Side-chain replacements in a nanobody against a DUF302 protein

A surface built from strands and helices asks two things of a binder at once: it must cover nonpolar side chains, and it must find partners for the charges and backbone groups that it takes out of water. That was the problem posed by this site on a DUF302 domain-containing protein from Campylobacterales. All structures and binding effects described here were computed, and none was measured.

The target sequence was: MVYIEKSEKSVQEVVDKIQEIIPNYKFGVQHIHNIKETLISKGIDFKNECQVLDVCNPKVANEFLTTDMSLSSIMPCKISIYEEDGETLIAMNSLAQLVDDINPDLTDIAQTTQKTILEIIKEAI

The starting nanobody was: QLQLVETGGGLVKPGGSLRLSCVVSGFTSSYYFMAWVRQAPGKELEWVSSINPNDGFASYEDSVKGRFTISTDNAKNTLYLQMSSLKPEDTAVYYCARSRYFRHVSGIDHWGQGTQVTVSS

The two are predicted to dock like this:
């Protein structure tokens, strides 16, 4: 299940705002994938802005991974900011649903973590 | 065909409570959010609350936070809005809605007929 938000800002403006505010929530941006630039660099004429942020709280990551290393398959959490039909959209998979499918013992922690990431998104859009 | 039917509206005094219900039929997709939106007399449509029916995560418009609770009973295909500490400003027609967007009215693609909530002395 994917949460989708809308913003009146550009894709780059949302990306910049997330980077500005995210440290206040004890998260960091580990990597930014510029999908448009990557595809163009490989000779593909891709027109839509699309940036994917890998976000992480190291203490939360440690708690998940020391309990169940298979959760590395769904980490770090990804926030996708992209253009569709002239609109800026922000998408994130439900971390609570992904964790519940793999290891339901950690669903409560995932719900709390998801809430924090959704608050970061709400502040940035 | 997707159908959304709201019930539970009525007249209530300030400080009172109501529970709105919305029965969902013909809905088969798991990729949509459920929402309550409202329209007060002479005003634009306002998003009130949304829930992801799969993970139970909910969000609320600031003026209703702490007073309203959105929930689902997936076994009964029913969406609820428990409203408490009601104020005259909550007077509106309340709509049950399906939305692609979690916190925006612009994502709504289906609505019910609405149920009137009136908060008055």
């Amino acid at each position: 299940m994917v949460y989708i938000e809308k913003s009146e800002k550009s894709v780059q403006e949302v990306v910049d705002k997330i980077q500005e505010i995210i440290p206040n929530y004890k998260f960091g941006v580990q990597h930014i994938h510029n999908i448009k630039e990557t595809l163009i660099s490989k000779g593909i004429d891709f027109k839509n802005e699309c940036q994917v942020l890998d976000v992480c709280n190291p203490k939360v990551a440690n708690e998940f991974l020391t309990t169940d290393m298979s959760l590395s398959s769904i980490m770090p959490c990804k926030i996708s900011i992209y253009e569709e039909d002239g609109e800026t959209l922000i998408a994130m998979n439900s971390l609570a649903q992904l964790v519940d499918d793999i290891n339901p013992d950690l669903t409560d922690i995932a719900q709390t973590t998801q809430k924090t990431i959704l608050e970061i998104i709400k502040e940035a859009i | 065909q997707l159908q959304l039917v709201e019930t539970g509206g009525g007249l209530v005094k300030p400080g009172g409570s109501l529970r709105l219900s919305c029965v969902v039929s013909g809905f088969t997709s798991s990729y949509y959010f459920m929402a309550w939106v409202r329209q007060a007399p002479g005003k634009e449509l306002e998003w009130v609350s949304s829930i992801n029916p799969n993970d139970g995560f909910a969000s609320y418009e600031d003026s209703v936070k702490g007073r309203f609770t959105i929930s689902t009973d997936n076994a009964k295909n029913t969406l609820y809005l428990q409203m408490s500490s009601l104020k005259p400003e909550d007077t509106a027609v309340y709509y049950c809605a399906r939305s692609r967007y979690f916190r925006h009215v612009s994502g709504i693609d289906h609505w019910g007929q609405g149920t009137q909530v009136t908060v008055s002395s």

Residues are numbered sequentially along each chain, without an antibody numbering scheme. In the starting model, the nanobody's first two binding loops, CDR1 and CDR2, gathered around target Tyr3, while CDR3 lay along the same strand as far as target Lys6. Each variant was made from, and compared with, the best design so far, called the parent sequence.

The first replacement was His104→Ser in CDR3, where the histidine rested against target Lys6 and hydrogen-bonded to its backbone. Computed binding went down sharply. The variant could not be placed reliably on the target, so the loss of those contacts was only a plausible explanation.

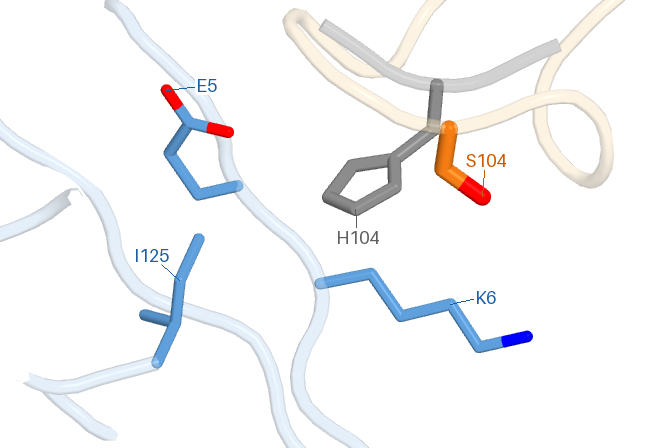
His104→Ser is shown near target Glu5, Lys6 and Ile125, with the old side chain gray, the new one orange and target residues blue. These views use one predicted model apiece and draw its polar contacts as dashes; the text goes by what most predictions agree on, which may be fewer bonds.

In CDR1, Tyr31→Leu changed a residue that only grazed target Met1. This variant was predicted to bind far more weakly, and its position on the target was uncertain. So slight a contact did not explain so large an effect.

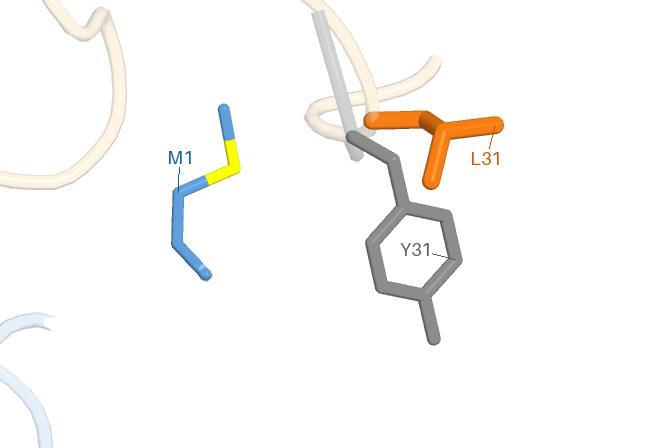
Tyr31→Leu is shown near target Met1, with the variant laid onto the pose of the parent sequence.

Asn52→Phe altered a CDR2 residue that lay against target Met1 and Tyr3 and hydrogen-bonded to the latter. Predicted binding was weaker, and no dependable pose emerged. A phenyl ring cannot make an amide's hydrogen bonds, and it may also have been too large for the space.

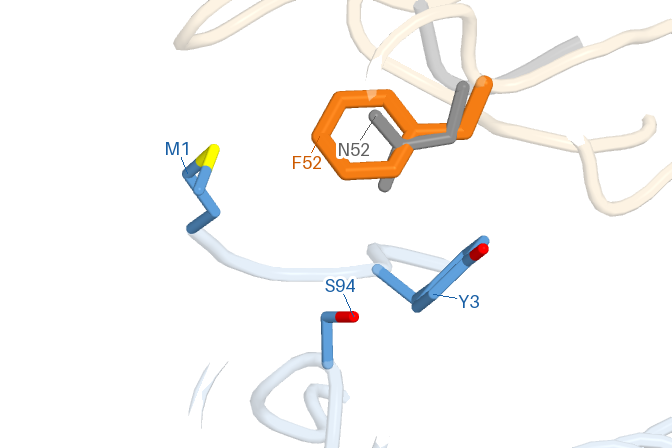
Asn52→Phe is shown with target Met1, Tyr3 and Ser94.

Next came Arg103→Trp in CDR3. The arginine formed a salt bridge with target Glu5 and leaned on Lys122. The variant outperformed the starting design in silico and became the parent sequence. The tryptophan lay against target Glu5, Leu118, Ile121, Lys122 and Ile125, and the backbones of binder residues 103 and 104 now hydrogen-bonded to Glu5, although binder Asn52 lost touch with target Met1. Covering this largely nonpolar patch between strand and helix probably repaid the loss of the salt bridge.

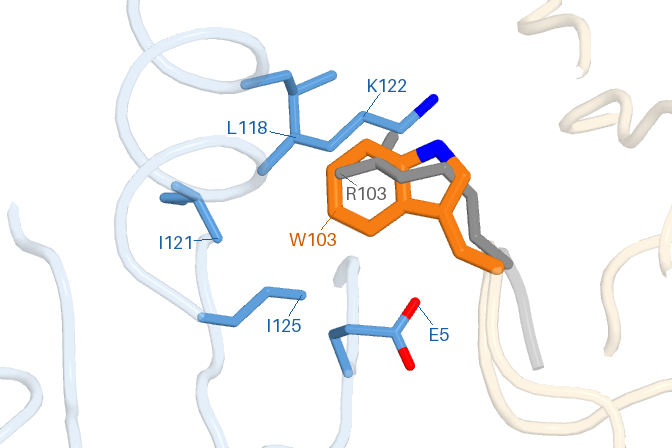
Arg103→Trp is shown with target Glu5, Leu118, Ile121, Lys122 and Ile125.

Asn54→His changed a CDR2 residue that touched target Met1. Computed binding stayed about level, and the asparagine was retained. Histidine made the same contact, while binder Arg100 traded packing against target Ile4 for a salt bridge with Glu84. The position seemed to have room for a small polar ring.

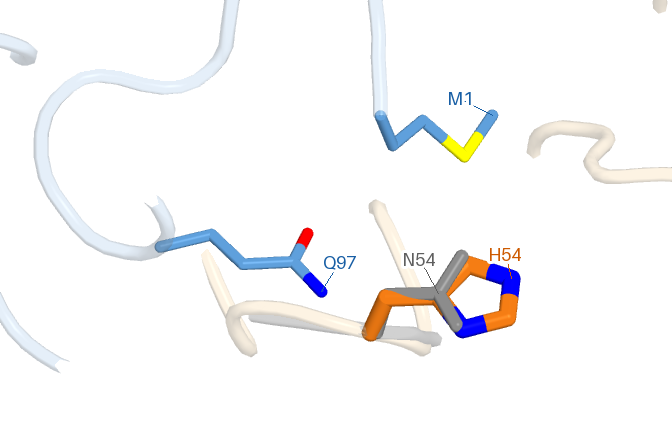
Asn54→His is shown with target Met1 and Gln97.

Tyr31→Asn returned to the CDR1 tyrosine that brushed target Met1. This replacement was predicted to strengthen binding and was carried forward. The asparagine touched Met1 just as lightly, and binder Arg100 came away from target Ile4, so the contacts offered no clear explanation. A small polar residue may have suited this loop better than tyrosine or leucine, though leucine had been tried in an earlier parent sequence.

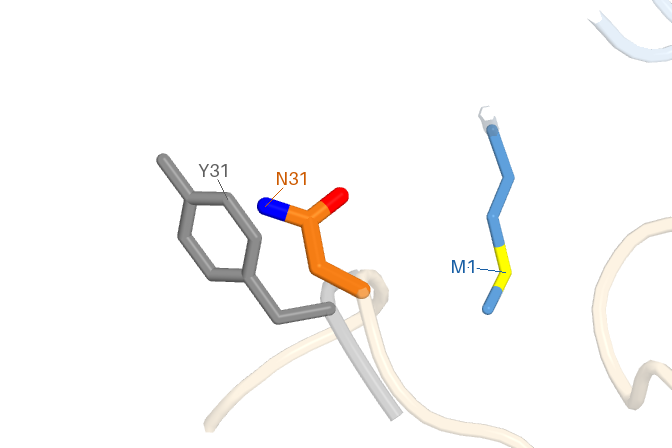
Tyr31→Asn is shown beside target Met1.

Asp55→Trp replaced a CDR2 carboxylate that hydrogen-bonded to target Tyr3, Ser94 and Gln114. Predicted binding was much weaker. The tryptophan lay instead against target Ala96, Gln97, Asp100 and Thr107, with a hydrogen bond to Gln97, and binder Phe57 lost its contact with target Tyr3. The new packing apparently could not substitute for a polar network that joined a strand, a loop and a helix of the target.

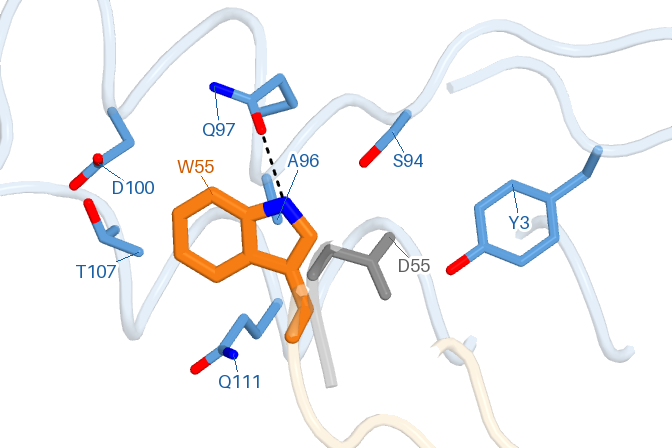
Asp55→Trp is shown with target residues including Tyr3, Ser94, Ala96 and Gln97.

One position earlier, Asn54→Trp exchanged the asparagine resting on target Met1. The variant underperformed by a wide margin in silico. Its indole lay on target Ala96, Gln97 and Asp100, and neighbouring binder Asp55 lost its hydrogen bonds to target Tyr3, Ser94 and Gln114. Since histidine had been tolerated, the likely trouble was that the larger ring pulled the aspartate out of place.

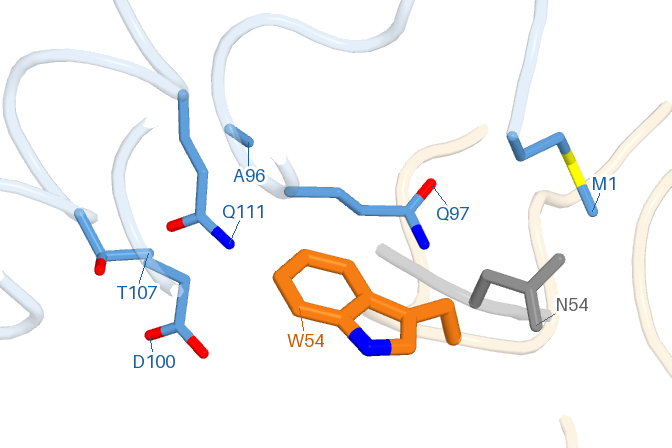
Asn54→Trp is shown with target residues including Met1, Ala96, Gln97 and Asp100.

Trp103→Tyr put a different aromatic residue where the indole spanned target Glu5, Leu118, Ile121, Lys122 and Ile125. Computed binding went down. Tyrosine kept the backbone hydrogen bond and the contacts with Glu5 and Lys122, but no longer reached the leucine or either isoleucine. Those aliphatic side chains were probably the source of tryptophan's advantage.

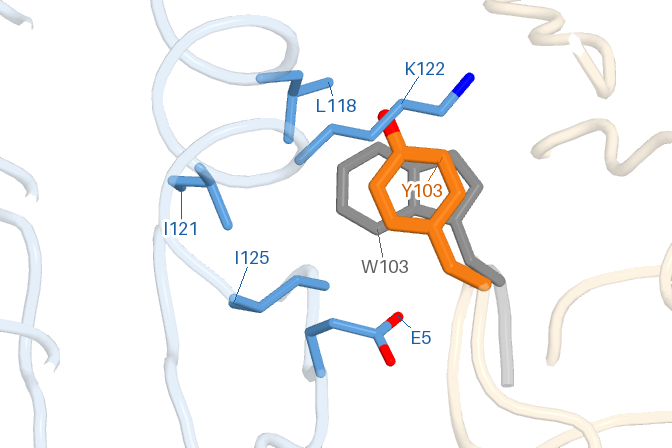
Trp103→Tyr is shown with target Glu5, Leu118, Ile121, Lys122 and Ile125.

Phe33→Tyr added a hydroxyl to the CDR1 ring that sat against target Met1 and Tyr3. The variant was predicted to bind more weakly. Yet it kept that packing and gained hydrogen bonds to the target backbone at Val2, Tyr3 and Ile4, so the contacts alone did not account for the result. Perhaps taking the hydroxyl out of water cost more than those bonds returned.

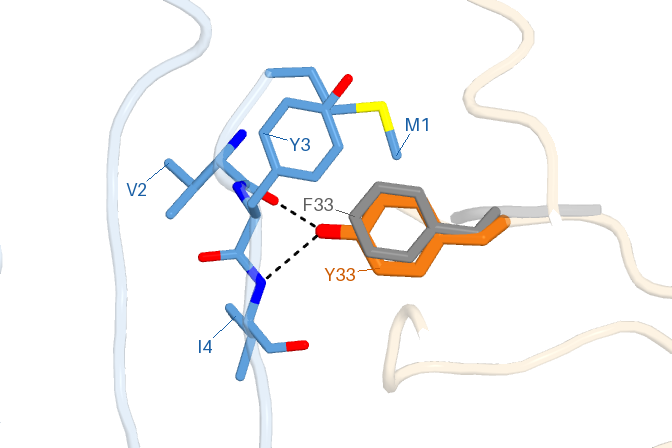
Phe33→Tyr is shown with target Met1, Val2, Tyr3 and Ile4.

His104→Ser was then tried in the parent sequence carrying Asn31 and Trp103, where the histidine's contact was a hydrogen bond from its own backbone to target Glu5. Predicted binding was essentially unchanged, and histidine stayed. Serine preserved that bond and added another to Glu5. The contrast with the first variant suggested that, with Trp103 anchoring the loop, the histidine side chain mattered less.

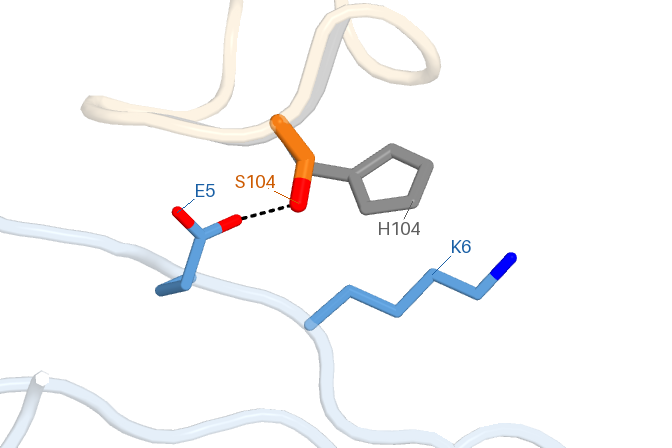
His104→Ser is shown with target Glu5 and Lys6.

Phe33→Leu swapped the ring on target Met1 and Tyr3 for a branched aliphatic group. The replacement was predicted to weaken binding. Leucine reached Met1 but not Tyr3, and binder Phe102 lost its backbone pairing with target Ile4 while gaining a hydrogen bond to Glu5. Taken with the tyrosine result, this pointed to a preference for an aromatic ring without a polar tip.

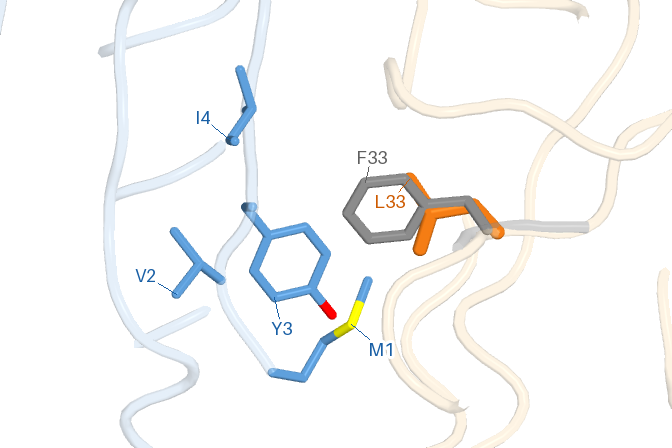
Phe33→Leu is shown with target Met1, Val2, Tyr3 and Ile4.

Asp55→Met placed a flexible, uncharged chain where the aspartate bonded to target Tyr3, Ser94 and Gln114. Computed binding fell steeply. Methionine settled against target Ala96, Gln97 and Asp100 and made none of those bonds. Because it is much slimmer than tryptophan, the missing carboxylate seemed a better explanation than bulk alone.

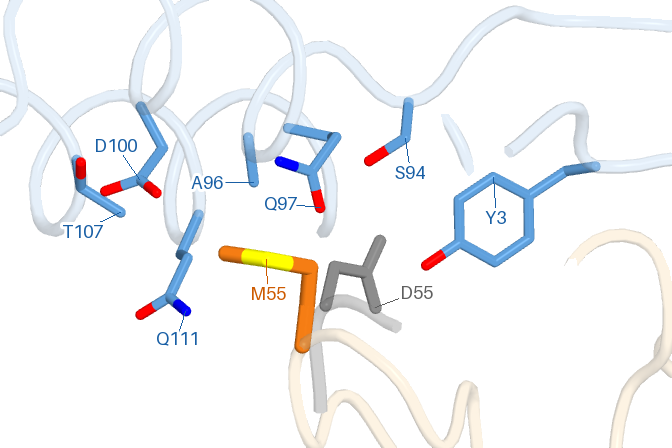
Asp55→Met is shown with target residues including Tyr3, Ser94, Gln97 and Asp100.

With Trp103→Gln, an amide took the place of the ring covering target Glu5 and the patch from Leu118 to Ile125. This variant was predicted to bind much more weakly. Glutamine touched and hydrogen-bonded to Glu5 alone, and binder Tyr101 and His104 lost their own contacts with that residue. Binder Asn31 and Asn52 gained contacts at the start of the target chain, but these apparently could not make up for the uncovered patch.

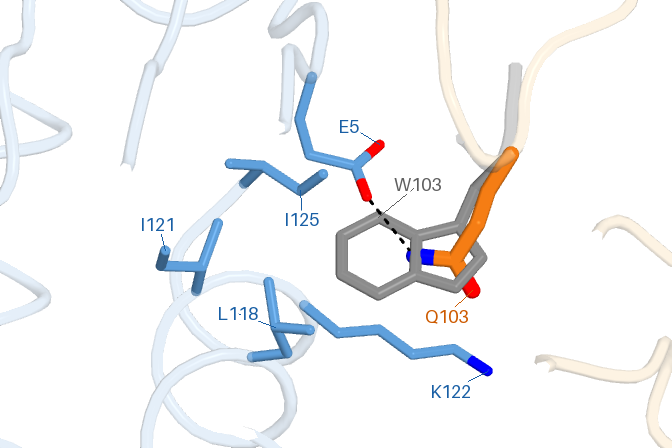
Trp103→Gln is shown with target Glu5, Leu118, Ile121, Lys122 and Ile125.

Asp55→Phe brought a phenyl ring to the position that hydrogen-bonded to target Tyr3, Ser94 and Gln114. It greatly underperformed the parent sequence in silico. The ring rested on target Ala96, Gln97, Asp100 and Thr107, and the residue's backbone bonded to target Gln111. As with tryptophan and methionine, packing on this neighbouring surface seemed a poor exchange for the aspartate's bonds.

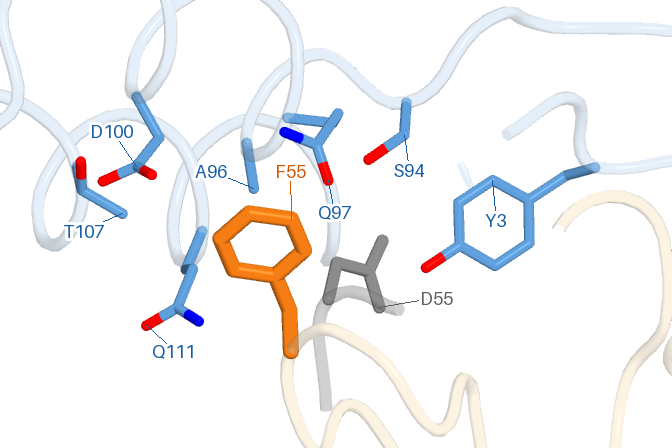
Asp55→Phe is shown with target residues including Tyr3, Ser94, Thr107 and Gln111.

Ser30→Gly removed a CDR1 side chain that made only a glancing contact with target Met1. Computed binding went up, and this variant became the parent sequence. Glycine had no steady contact of its own, but adjacent binder Asn31 now sat against target Met1 and Val2 and hydrogen-bonded to the Val2 backbone. Glycine allows backbone angles that other residues disfavor, and that freedom may have let its neighbour move closer.

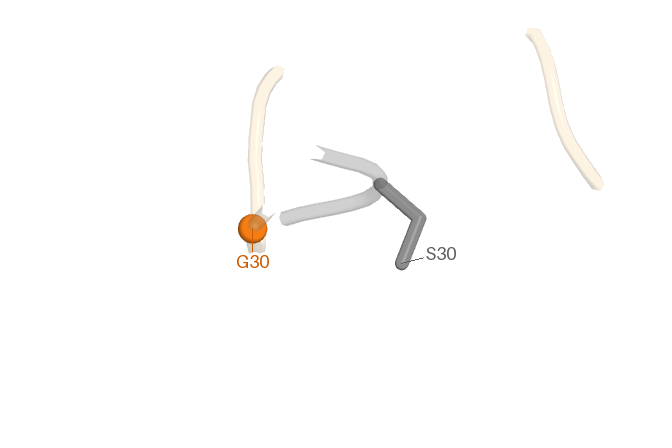
Ser30→Gly is shown alone, with no target residue close enough to be drawn.

Arg100→Lys changed the CDR3 residue that formed a salt bridge with target Glu84. The variant performed about equally in silico, so arginine was kept. Lysine lost the bridge and merely brushed target Ile4, which suggested that this ion pair contributed little.

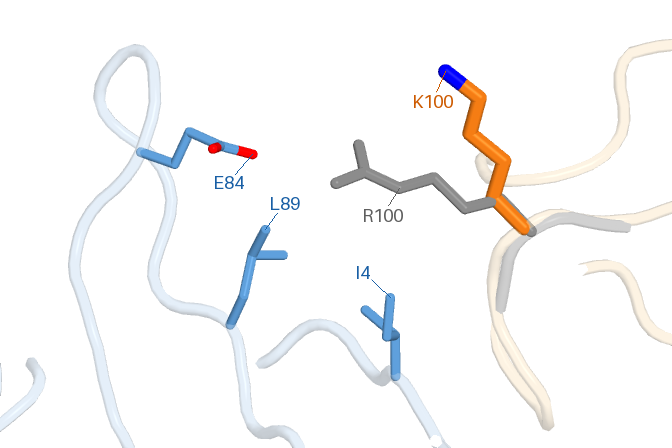
Arg100→Lys is shown with target Ile4, Glu84 and Leu89.

Ser106→Asp introduced a negative charge at a CDR3 position that lightly touched target Lys6. Predicted binding was about the same, and the replacement was not carried forward. The aspartate formed a salt bridge with Lys6 but also came close to target Glu8, so attraction and repulsion may have cancelled.

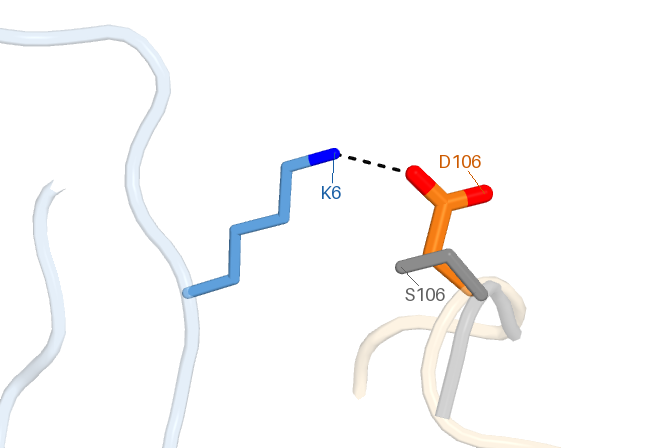
Ser106→Asp is shown beside target Lys6.

The best design overall carried Ser30→Gly + Tyr31→Asn + Arg103→Trp. It was predicted to bind far more tightly than the starting nanobody, and its interface was modelled with confidence.

Its sequence was: QLQLVETGGGLVKPGGSLRLSCVVSGFTSGNYFMAWVRQAPGKELEWVSSINPNDGFASYEDSVKGRFTISTDNAKNTLYLQMSSLKPEDTAVYYCARSRYFWHVSGIDHWGQGTQVTVSS

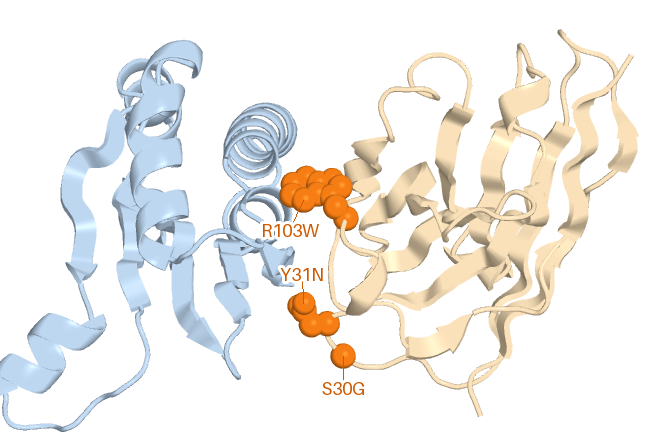
The whole final complex is shown with the target pale blue, the binder pale orange and the side chains that differ from the start as orange spheres.

The predictions favored a binder that held this target in two places. Around target Tyr3, they favored a plain aromatic ring at binder position 33, a small hydrogen-bonding amide at 52 and, above all, aspartate at 55 to link target Tyr3, Ser94 and Gln114. Between strand and helix, they favored tryptophan at binder position 103, broad enough to reach target Leu118, Ile121 and Ile125. Binder Phe57, Tyr101 and Phe102 added aromatic packing, and Phe102 paired with the target backbone, although none of these was varied. At the edge of the site, glycine at binder position 30 and asparagine at 31 were preferred, while histidine at 104 was the safer choice because serine was tolerated in only one background.

The changes to avoid, by the same predictions, were large nonpolar residues at binder positions 52, 54 and 55, leucine at 31, tyrosine or leucine at 33, and smaller or more polar side chains at 103. Removing a salt bridge at binder position 100 or adding one at 106 made little difference. Computed binding was strongest when the nonpolar patch was covered and the polar network around target Tyr3 was left intact.